Designing a minibinder against ribosomal protein L30

The target is 50S ribosomal protein L30 from Candidatus Woesearchaeota.

Target sequence: MAEKKTTAAPASSGRIAIVLVRGMVGLTQEIKDTLQMLRLGHKNYCAVVADTPVNRGMIQKVKDYVTYGPISDATFTELVAKRGEEFKARLTDSKKKYSYKVLEVAGKKYKPYFRLNPPRKGFGRKGIKMAFKVGGGLGFRGDKMDDLIMRML

Starting binder: GISLDEAMFILDYMVNDGEYDDEEMKEILRILLDKKRWESEEDYKFFLKKVRFIAEYDPEFKKIFEEVTQ

This is the structural model for those sequences.
Amino acid sequence: MAEKKTTAAPASSGRIAIVLVRGMVGLTQEIKDTLQMLRLGHKNYCAVVADTPVNRGMIQKVKDYVTYGPISDATFTELVAKRGEEFKARLTDSKKKYSYKVLEVAGKKYKPYFRLNPPRKGFGRKGIKMAFKVGGGLGFRGDKMDDLIMRML
Amino acid sequence: GISLDEAMFILDYMVNDGEYDDEEMKEILRILLDKKRWESEEDYKFFLKKVRFIAEYDPEFKKIFEEVTQ
């Protein structure tokens, strides 16, 4: 087997936070599906994903509707502490369908998304239809993503 | 039966965070892709859409997906 190692790694490195900043009205099915895959069902929901080609692909498809960027371990810890919701999976008629490892994961994790407050001081002075780099609220925030998350807790 | 929330959680963990080798991933996918185990056909179809999206961007996952479905 390949060295899918992974682990491990410090669960910290490579986390991208993604926040839905625009409402769901008028979206194409492709955009709606991609937001659902990221678990971003409402404005101000936040998903935290690993920095992988799959997740980058999803982000690109919805880039006009979200803001995103890397977050630190400290920010992620605070996000989980204040907004984490326990994932309470039940494998109804199939208590033994999965390996032990899968069942343990399903029973011990938080939901992969967070319901956040609207940000103090907003998403950007020029509104949620313009990119962050020009003063708006959309798109890649770089090292400013930690600040946004903390203002939404 | 399998619910969409559980399947999506397991898939995301397996692909992004888990320490699963290829045989473990195949075992998990055989379970999750068995349409008869699902509570909702609509939820199964959406889950399959996400699985195919992942396979499009992740060649190693694509290989596993193809082995499980063949």
């Amino acid at each position: 087997m390949a060295e899918k190692k992974t682990t491990a790694a410090p669960a910290s490195s490579g986390r991208i936070a993604i926040v839905l900043v625009r409402g769901m009205v008028g979206l194409t099915q492709e955009i709606k599906d991609t937001l659902q895959m990221l678990r971003l069902g409402h404005k101000n929901y936040c998903a935290v994903v690993a920095d992988t080609p799959v997740n980058r692909g999803m982000i690109q498809k919805v880039k006009d509707y979200v803001t995103y960027g890397p977050i630190s371990d400290a920010t992620f810890t605070e996000l989980v502490a204040k907004r984490g919701e326990e994932f309470k999976a039940r494998l109804t008629d199939s208590k033994k369908k999965y390996s032990y490892k899968v069942l343990e994961v399903a029973g011990k994790k938080y939901k992969p998304y967070f319901r956040l407050n609207p940000p103090r001081k907003g998403f950007g002075r020029k509104g949620i239809k313009m990119a962050f780099k020009v003063g708006g609220g959309l798109g890649f925030r770089g090292d400013k993503m930690d600040d946004l998350i903390m203002r939404m807790l | 039966g399998i619910s969409l929330d559980e399947a999506m959680f397991i898939l995301d963990y397996m692909v992004n965070d888990g320490e699963y080798d290829d045989e473990e991933m195949k075992e998990i996918l055989r379970i999750l892709l068995d349409k008869k185990r699902w509570e909702s056909e609509e939820d199964y179809k959406f889950f399959l859409k996400k699985v195919r999206f992942i396979a499009e961007y992740d060649p190693e996952f694509k290989k596993i997906f193809e082995e499980v479905t063949q």

All structures and binding outcomes here are computed predictions, and none has been measured.

Binder Tyr57, in helix 3, rests against target Pro53, Val54 and Gly57. What is the predicted effect of Tyr57→His on binding?

Result: Neutral, so the starting design remains the baseline. Histidine keeps only the Val54 contact, suggesting that the other two add little.

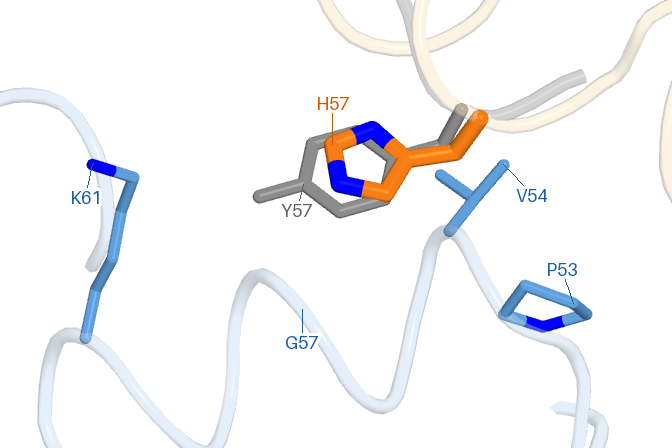
Tyr57→His near target Pro53, Val54 and Gly57, with the old side chain gray, the new one orange and target residues blue. Here and below, any dashes link polar atoms that lie close in one sampled model; only those that persist from model to model count as bonds in the text.

Binder Glu24, in helix 2, forms a salt bridge with target Lys101. Does Glu24→Tyr improve predicted binding?

Result: No, it makes it far worse, and the mutant cannot be reliably placed on the target. Uncharged tyrosine cannot replace the salt bridge, and its bulk may also interfere.

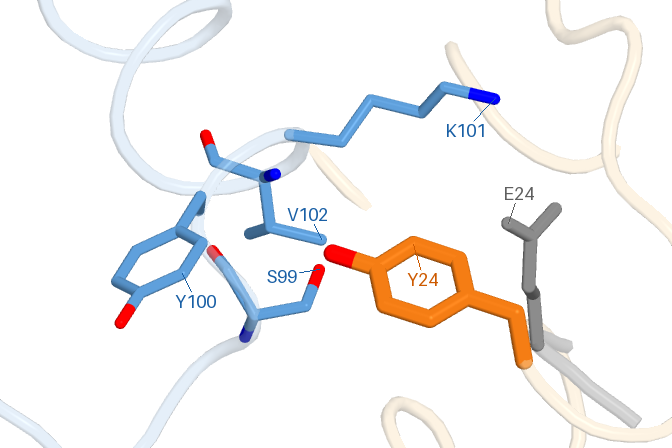
Glu24→Tyr, overlaid on the baseline pose, near target Lys101 and Val102.

Binder loop residue Tyr20 touches target Lys101, loop residue Glu39 has no steady partner, and Tyr57 covers the target's Val54 patch. Can a mutant with Tyr20→Ala, Glu39→Leu and Tyr57→Thr be expected to out-bind the baseline?

Result: No, it falls short. Ala20 and Leu39 make no lasting contact, and Thr57 only grazes Val54. Removing two aromatic rings may cost too much packing.

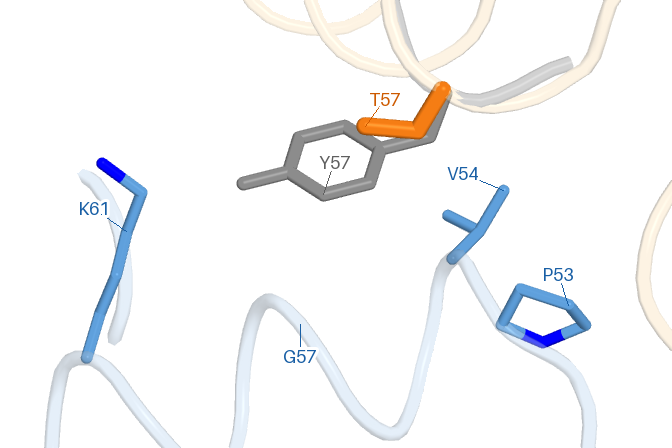
Tyr57→Thr beside target Pro53, Val54 and Gly57.

Tyr57→Ile puts a branched side chain where the binder's ring meets target Pro53, Val54 and Gly57. Is this mutant predicted to bind worse?

Result: No, about equally, and the baseline stays. Isoleucine still reaches Pro53 and Val54, so this nonpolar patch apparently does not require a ring.

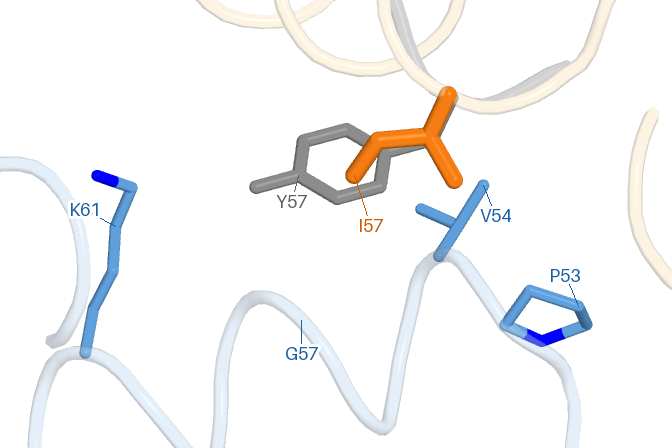
Tyr57→Ile beside target Pro53, Val54 and Gly57.

Binder Phe46, in helix 3, lies against target Asp33, Gln36 and Met37. If Phe46→Met were the only difference from the baseline, would predicted binding remain the same?

Result: No, it would decrease. Methionine keeps Asp33 and Gln36, but both it and binder Met8 lose touch with target Met37. The rigid ring probably holds this hydrophobic cluster together better than a flexible chain.

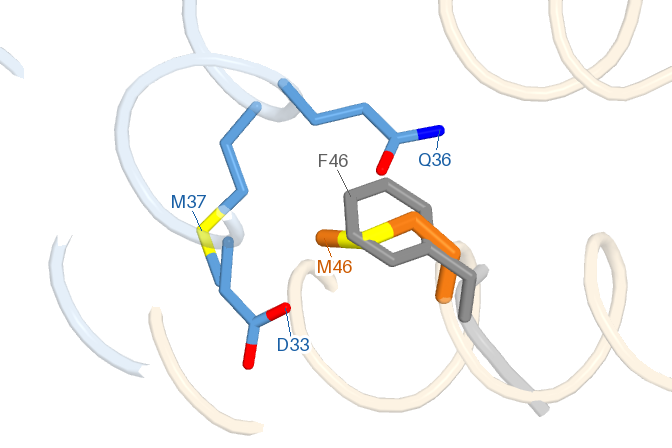
Phe46→Met with target Asp33, Gln36 and Met37.

Gly1, at the binder's tip, brushes target Ser94. What effect does Gly1→Gln have on modelled binding?

Result: Neutral, and the edit is not kept. Glutamine brushes target Arg90 instead, probably too lightly to matter.

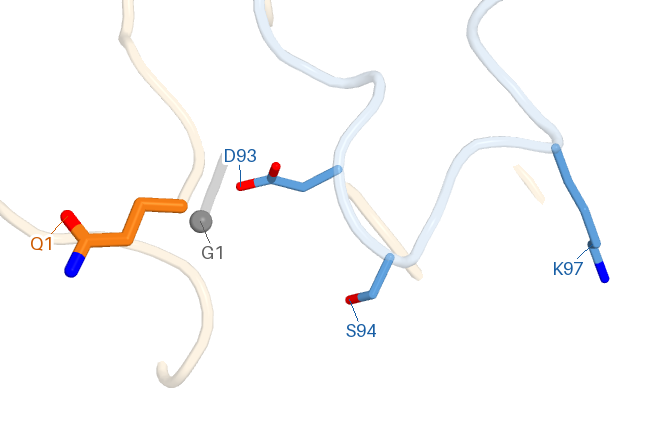
Gly1→Gln near target Asp93, Ser94 and Lys97.

Binder Phe53, in helix 3, nestles among target Met37, Val54, Gly57, Met58 and Lys61, while binder Asp21 (loop) and Glu23 (helix 2) lack stable contacts. Do Asp21→Ala, Glu23→Leu and Phe53→Arg improve predicted binding?

Result: No, they make it much worse, and no dependable pose emerges. A charge in this largely hydrophobic pocket is the likeliest cause, though that edit is not tested alone.

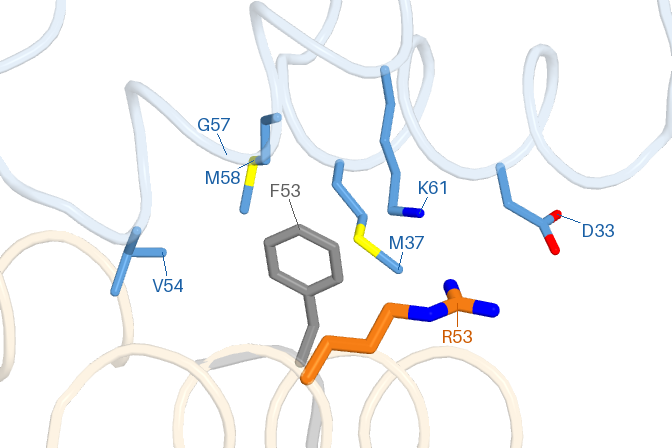
Phe53→Arg, overlaid on the baseline pose, near target Met37, Val54 and Met58.

In binder helix 1, Asp5 pairs with target Arg39, Tyr13 leans on target Val105 and Lys109, and Asn16 skims target Ala50 and Asn55. In helix 2, Ile31 meets target Tyr98. Can Asp5→Glu, Tyr13→Glu, Asn16→Asp and Ile31→Thr together beat the baseline in predicted binding?

Result: Yes, and this mutant becomes the baseline. Glu5 trades its salt bridge for target Phe87, Glu13 keeps Val105 and forms a salt bridge with Lys109, Asp16 settles against Ala50, and Thr31 touches target Tyr98 and Val102. Extra negative charge may suit this lysine-rich surface, but no single edit can be credited.

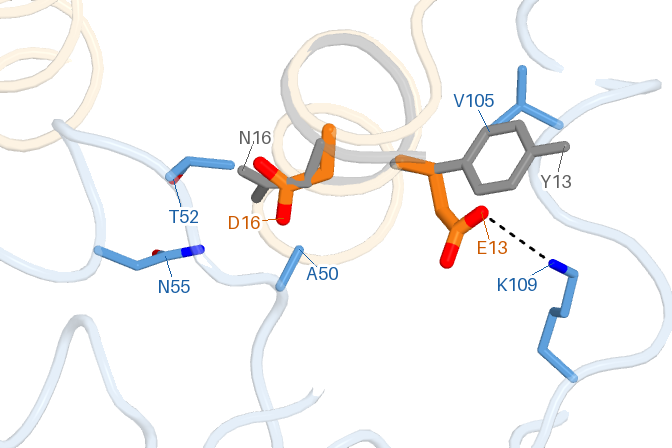
Tyr13→Glu and Asn16→Asp with target Ala50, Asn55, Val105 and Lys109.

In binder helix 1, Glu6 contacts target Phe87 and Leu91, and Asp16 target Ala50. Ile28 (helix 2) meets target Val102, and Lys50 (helix 3) hydrogen-bonds to the backbone of target Met37. Is a mutant with Glu6→Tyr, Asp16→Glu, Ile28→Lys and Lys50→Gly expected to bind worse?

Result: Yes, far worse, with no trustworthy pose. Lysine suits a hydrophobic contact poorly and glycine tends to weaken helices, though any of the four edits could contribute.

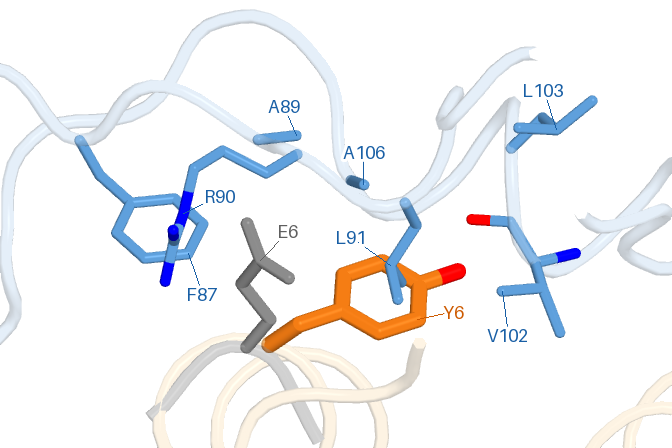
Glu6→Tyr, overlaid on the baseline pose, near target Phe87, Arg90 and Leu91.

Binder Lys63, in helix 4, has no regular contact with the target. With Lys63→Arg as the only difference, would computed binding stay the same?

Result: No, it would increase, and the edit joins the baseline. Arg63 has no steady partner either. Binder Phe9 and Asp17 now engage target Lys108, while binder Phe9 and Glu13 release target Lys109. The contacts do not explain how the edit helps.

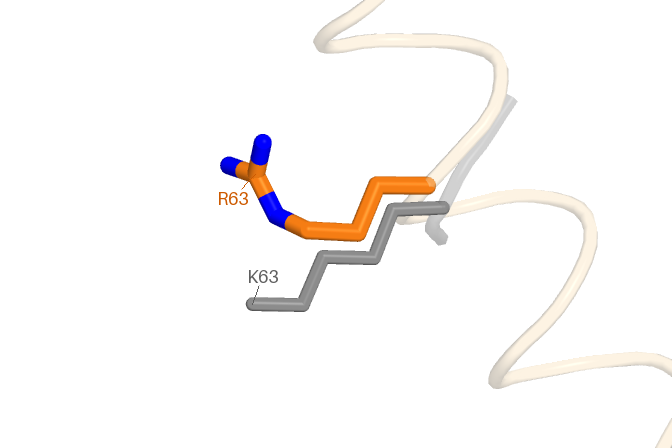
Lys63→Arg, with no target residue close enough to draw.

Binder Met8, in helix 1, touches target Met37 and Arg39. Binder Phe46 also meets Met37, and Tyr57 covers the target's Val54 patch. What is the predicted effect of Met8→His, Phe46→Lys and Tyr57→Leu?

Result: Strongly negative, leaving the pose uncertain. Since position 57 tolerates the similar isoleucine, the two polar replacements around Met37 are the likelier cause.

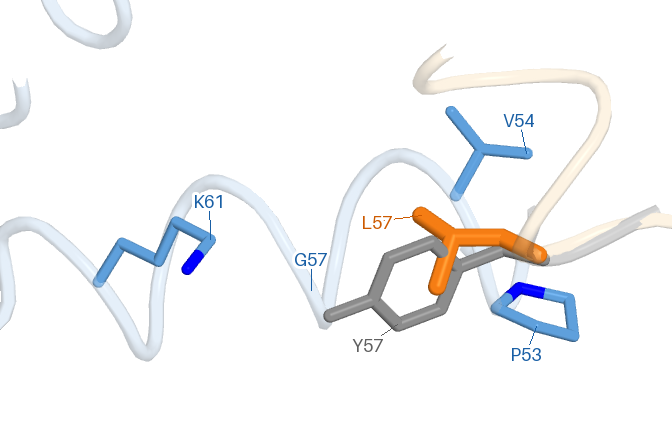
Tyr57→Leu, overlaid on the baseline pose, near target Pro53 and Val54.

In binder helix 1, Asp16 hydrogen-bonds to target Asn55 and Asp17 pairs with target Lys108. Binder Thr31 contacts target Tyr98 and Val102, and Phe46 covers the target's Met37 patch. Do Asp16→Ser, Asp17→Leu, Thr31→Asp and Phe46→Ser improve modelled binding?

Result: No, they make it far worse, and the binder shifts. Ser16 and Leu17 disengage, while Asp31 and Ser46 hydrogen-bond to target Tyr98 and Gln36, respectively. Those bonds apparently cannot repay the lost packing and charge pairing.

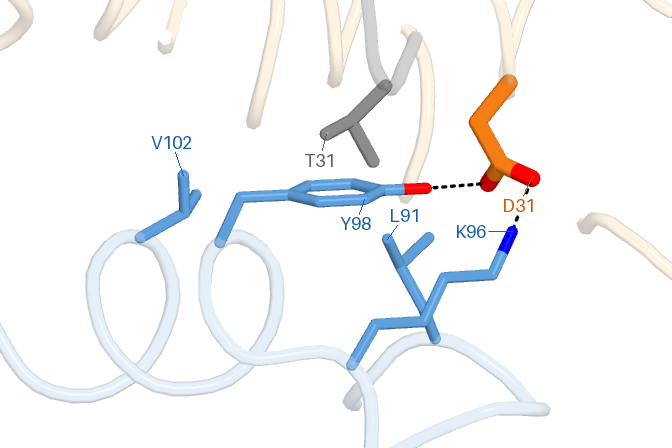
Thr31→Asp near target Tyr98 and Val102.

Binder Ile10, in helix 1, sits against target Val105 and Ala106. Binder Asp17, Ile28 and Phe46 meet target Lys108, Val102 and Met37, respectively. Can a mutant with Ile10→Tyr, Asp17→Asn, Ile28→Leu and Phe46→Tyr be expected to out-bind the baseline?

Result: No, it falls far short and finds no convincing pose. Larger or reshaped side chains may crowd the nonpolar contacts, and asparagine cannot form a salt bridge, but these effects cannot be separated.

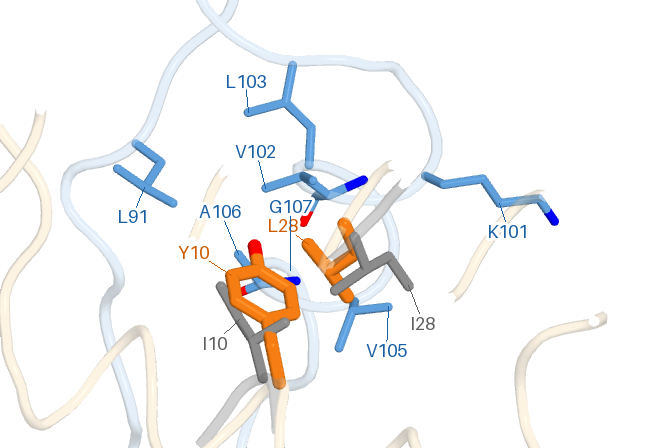
Ile10→Tyr and Ile28→Leu, overlaid on the baseline pose, near target Val102, Val105 and Ala106.

Binder Thr31 touches target Tyr98 and Val102, whereas binder Lys36 (loop) and Glu60 (helix 4) have no steady partners. Is a mutant with Thr31→Ile, Lys36→Arg and Glu60→Arg predicted to bind worse?

Result: No, better, and it becomes the baseline. The restored Ile31 rests on Tyr98, binder Phe9 returns from target Lys108 to Lys109, and neither arginine holds onto the target. Isoleucine may suit the aromatic ring better, although the arginines could help indirectly.

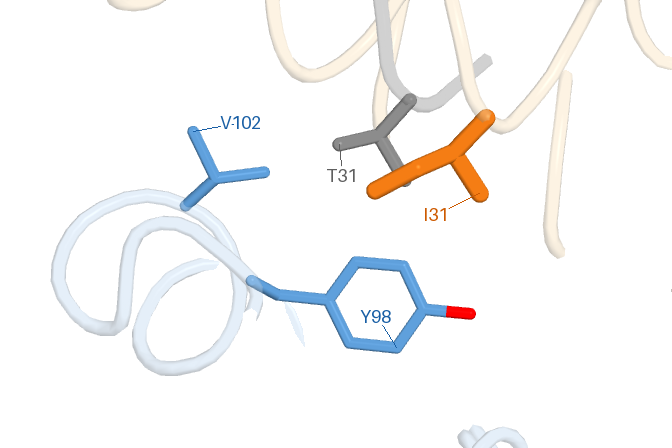
Thr31→Ile beside target Tyr98 and Val102.

Binder Glu27, in helix 2, just reaches target Lys97 and Ser99. If Glu27→Leu were the only change, would predicted binding hold steady?

Result: No, it would decrease, even though leucine sits against Ser99 and contacts appear elsewhere. A greasy side chain may be a poor match for this polar edge.

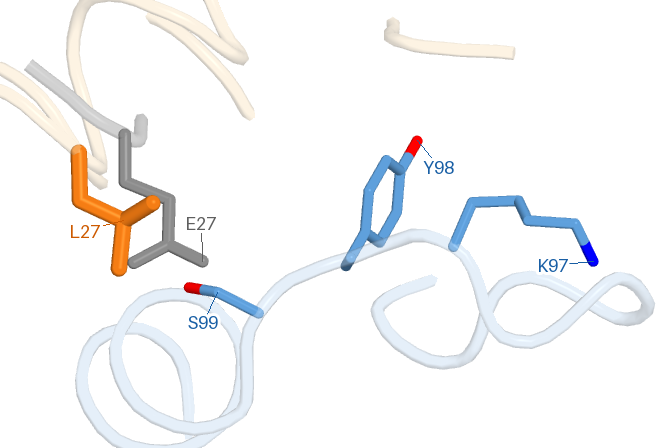
Glu27→Leu near target Lys97 and Ser99.

Binder loop residue Arg37 lightly contacts target Asp93 and Tyr98. What is the computed effect of Arg37→Lys?

Result: Neutral, and the baseline stands. Lysine gives up those faint contacts, which seem dispensable. Binder Glu24 also loses its salt bridge to target Lys101, so that bridge alone may not explain the Glu24→Tyr outcome.

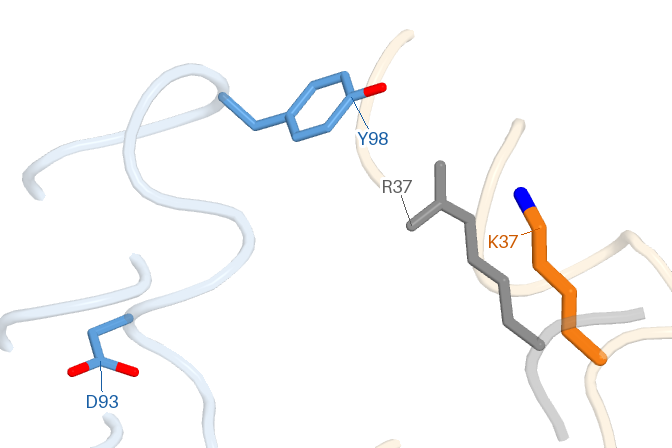
Arg37→Lys near target Asp93 and Tyr98.

Binder Glu6 lies along target Ala89, Arg90 and Leu91, hydrogen-bonding to the backbone of the latter two. Binder Glu27 skims target Lys97 and Ser99, and Tyr57 covers the target's Val54 patch. Do Glu6→Arg, Glu27→Asp and Tyr57→Ile improve predicted binding?

Result: No, they make it worse, and the pose moves. Arg6 only grazes Arg90, Asp27 makes no stable contact, and Ile57 keeps target Pro53 and Val54. Tyr57→Ile is neutral in the starting design, so a plausible cause is that arginine's side chain cannot accept the backbone hydrogen bonds.

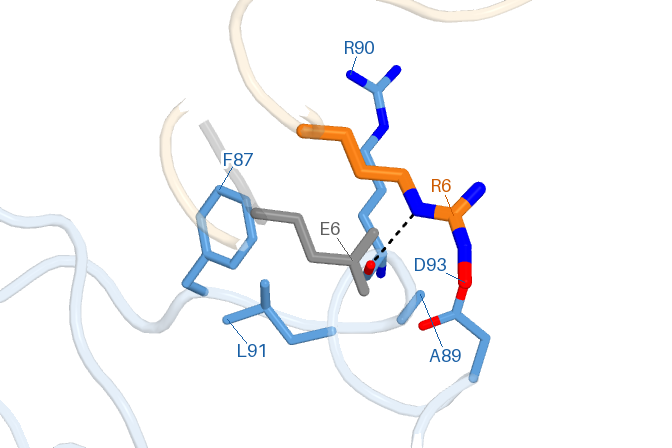
Glu6→Arg near target Ala89, Arg90 and Leu91.

The best design carries Asp5→Glu, Tyr13→Glu, Asn16→Asp, Lys36→Arg, Glu60→Arg and Lys63→Arg. It is predicted to bind far better than the start, with a confidently modelled interface.

Final sequence: GISLEEAMFILDEMVDDGEYDDEEMKEILRILLDKRRWESEEDYKFFLKKVRFIAEYDPRFKRIFEEVTQ

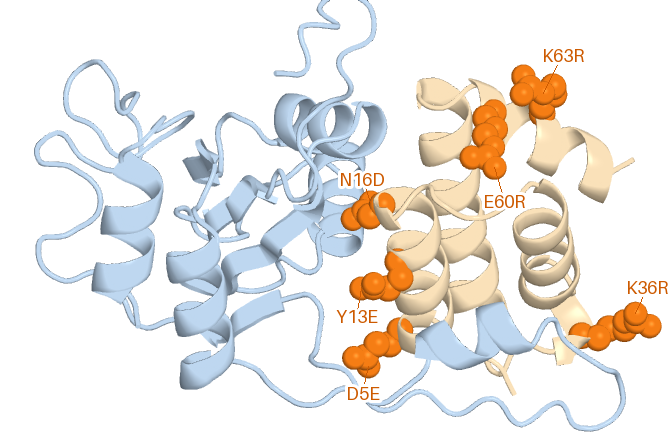
The final complex, with the target pale blue, the binder pale orange and side chains that differ from the start as orange spheres.

What does this target want from a binder? The predictions favor a hydrophobic core, with binder Met8, Phe46 and Phe53 around target Met37. Phenylalanine at 46 has the most direct support. A second nonpolar group sets binder Phe9 against target Phe87 and Ala106, Ile10 and Ile28 against target Val102, and Ile31 against target Tyr98.

Around these, the predictions favor acidic binder residues: Glu6 at the backbone of target Arg90 and Leu91, Asp12 at target Arg39, Asp16 at target Asn55, and Glu24 at target Lys101. Binder position 57 accepts tyrosine, histidine or isoleucine, and Arg63 helps for reasons that remain unclear. The predictions disfavor polar or charged replacements in the core, tyrosine at 24 and leucine at 27, though the evidence against polar core residues comes only from combined edits.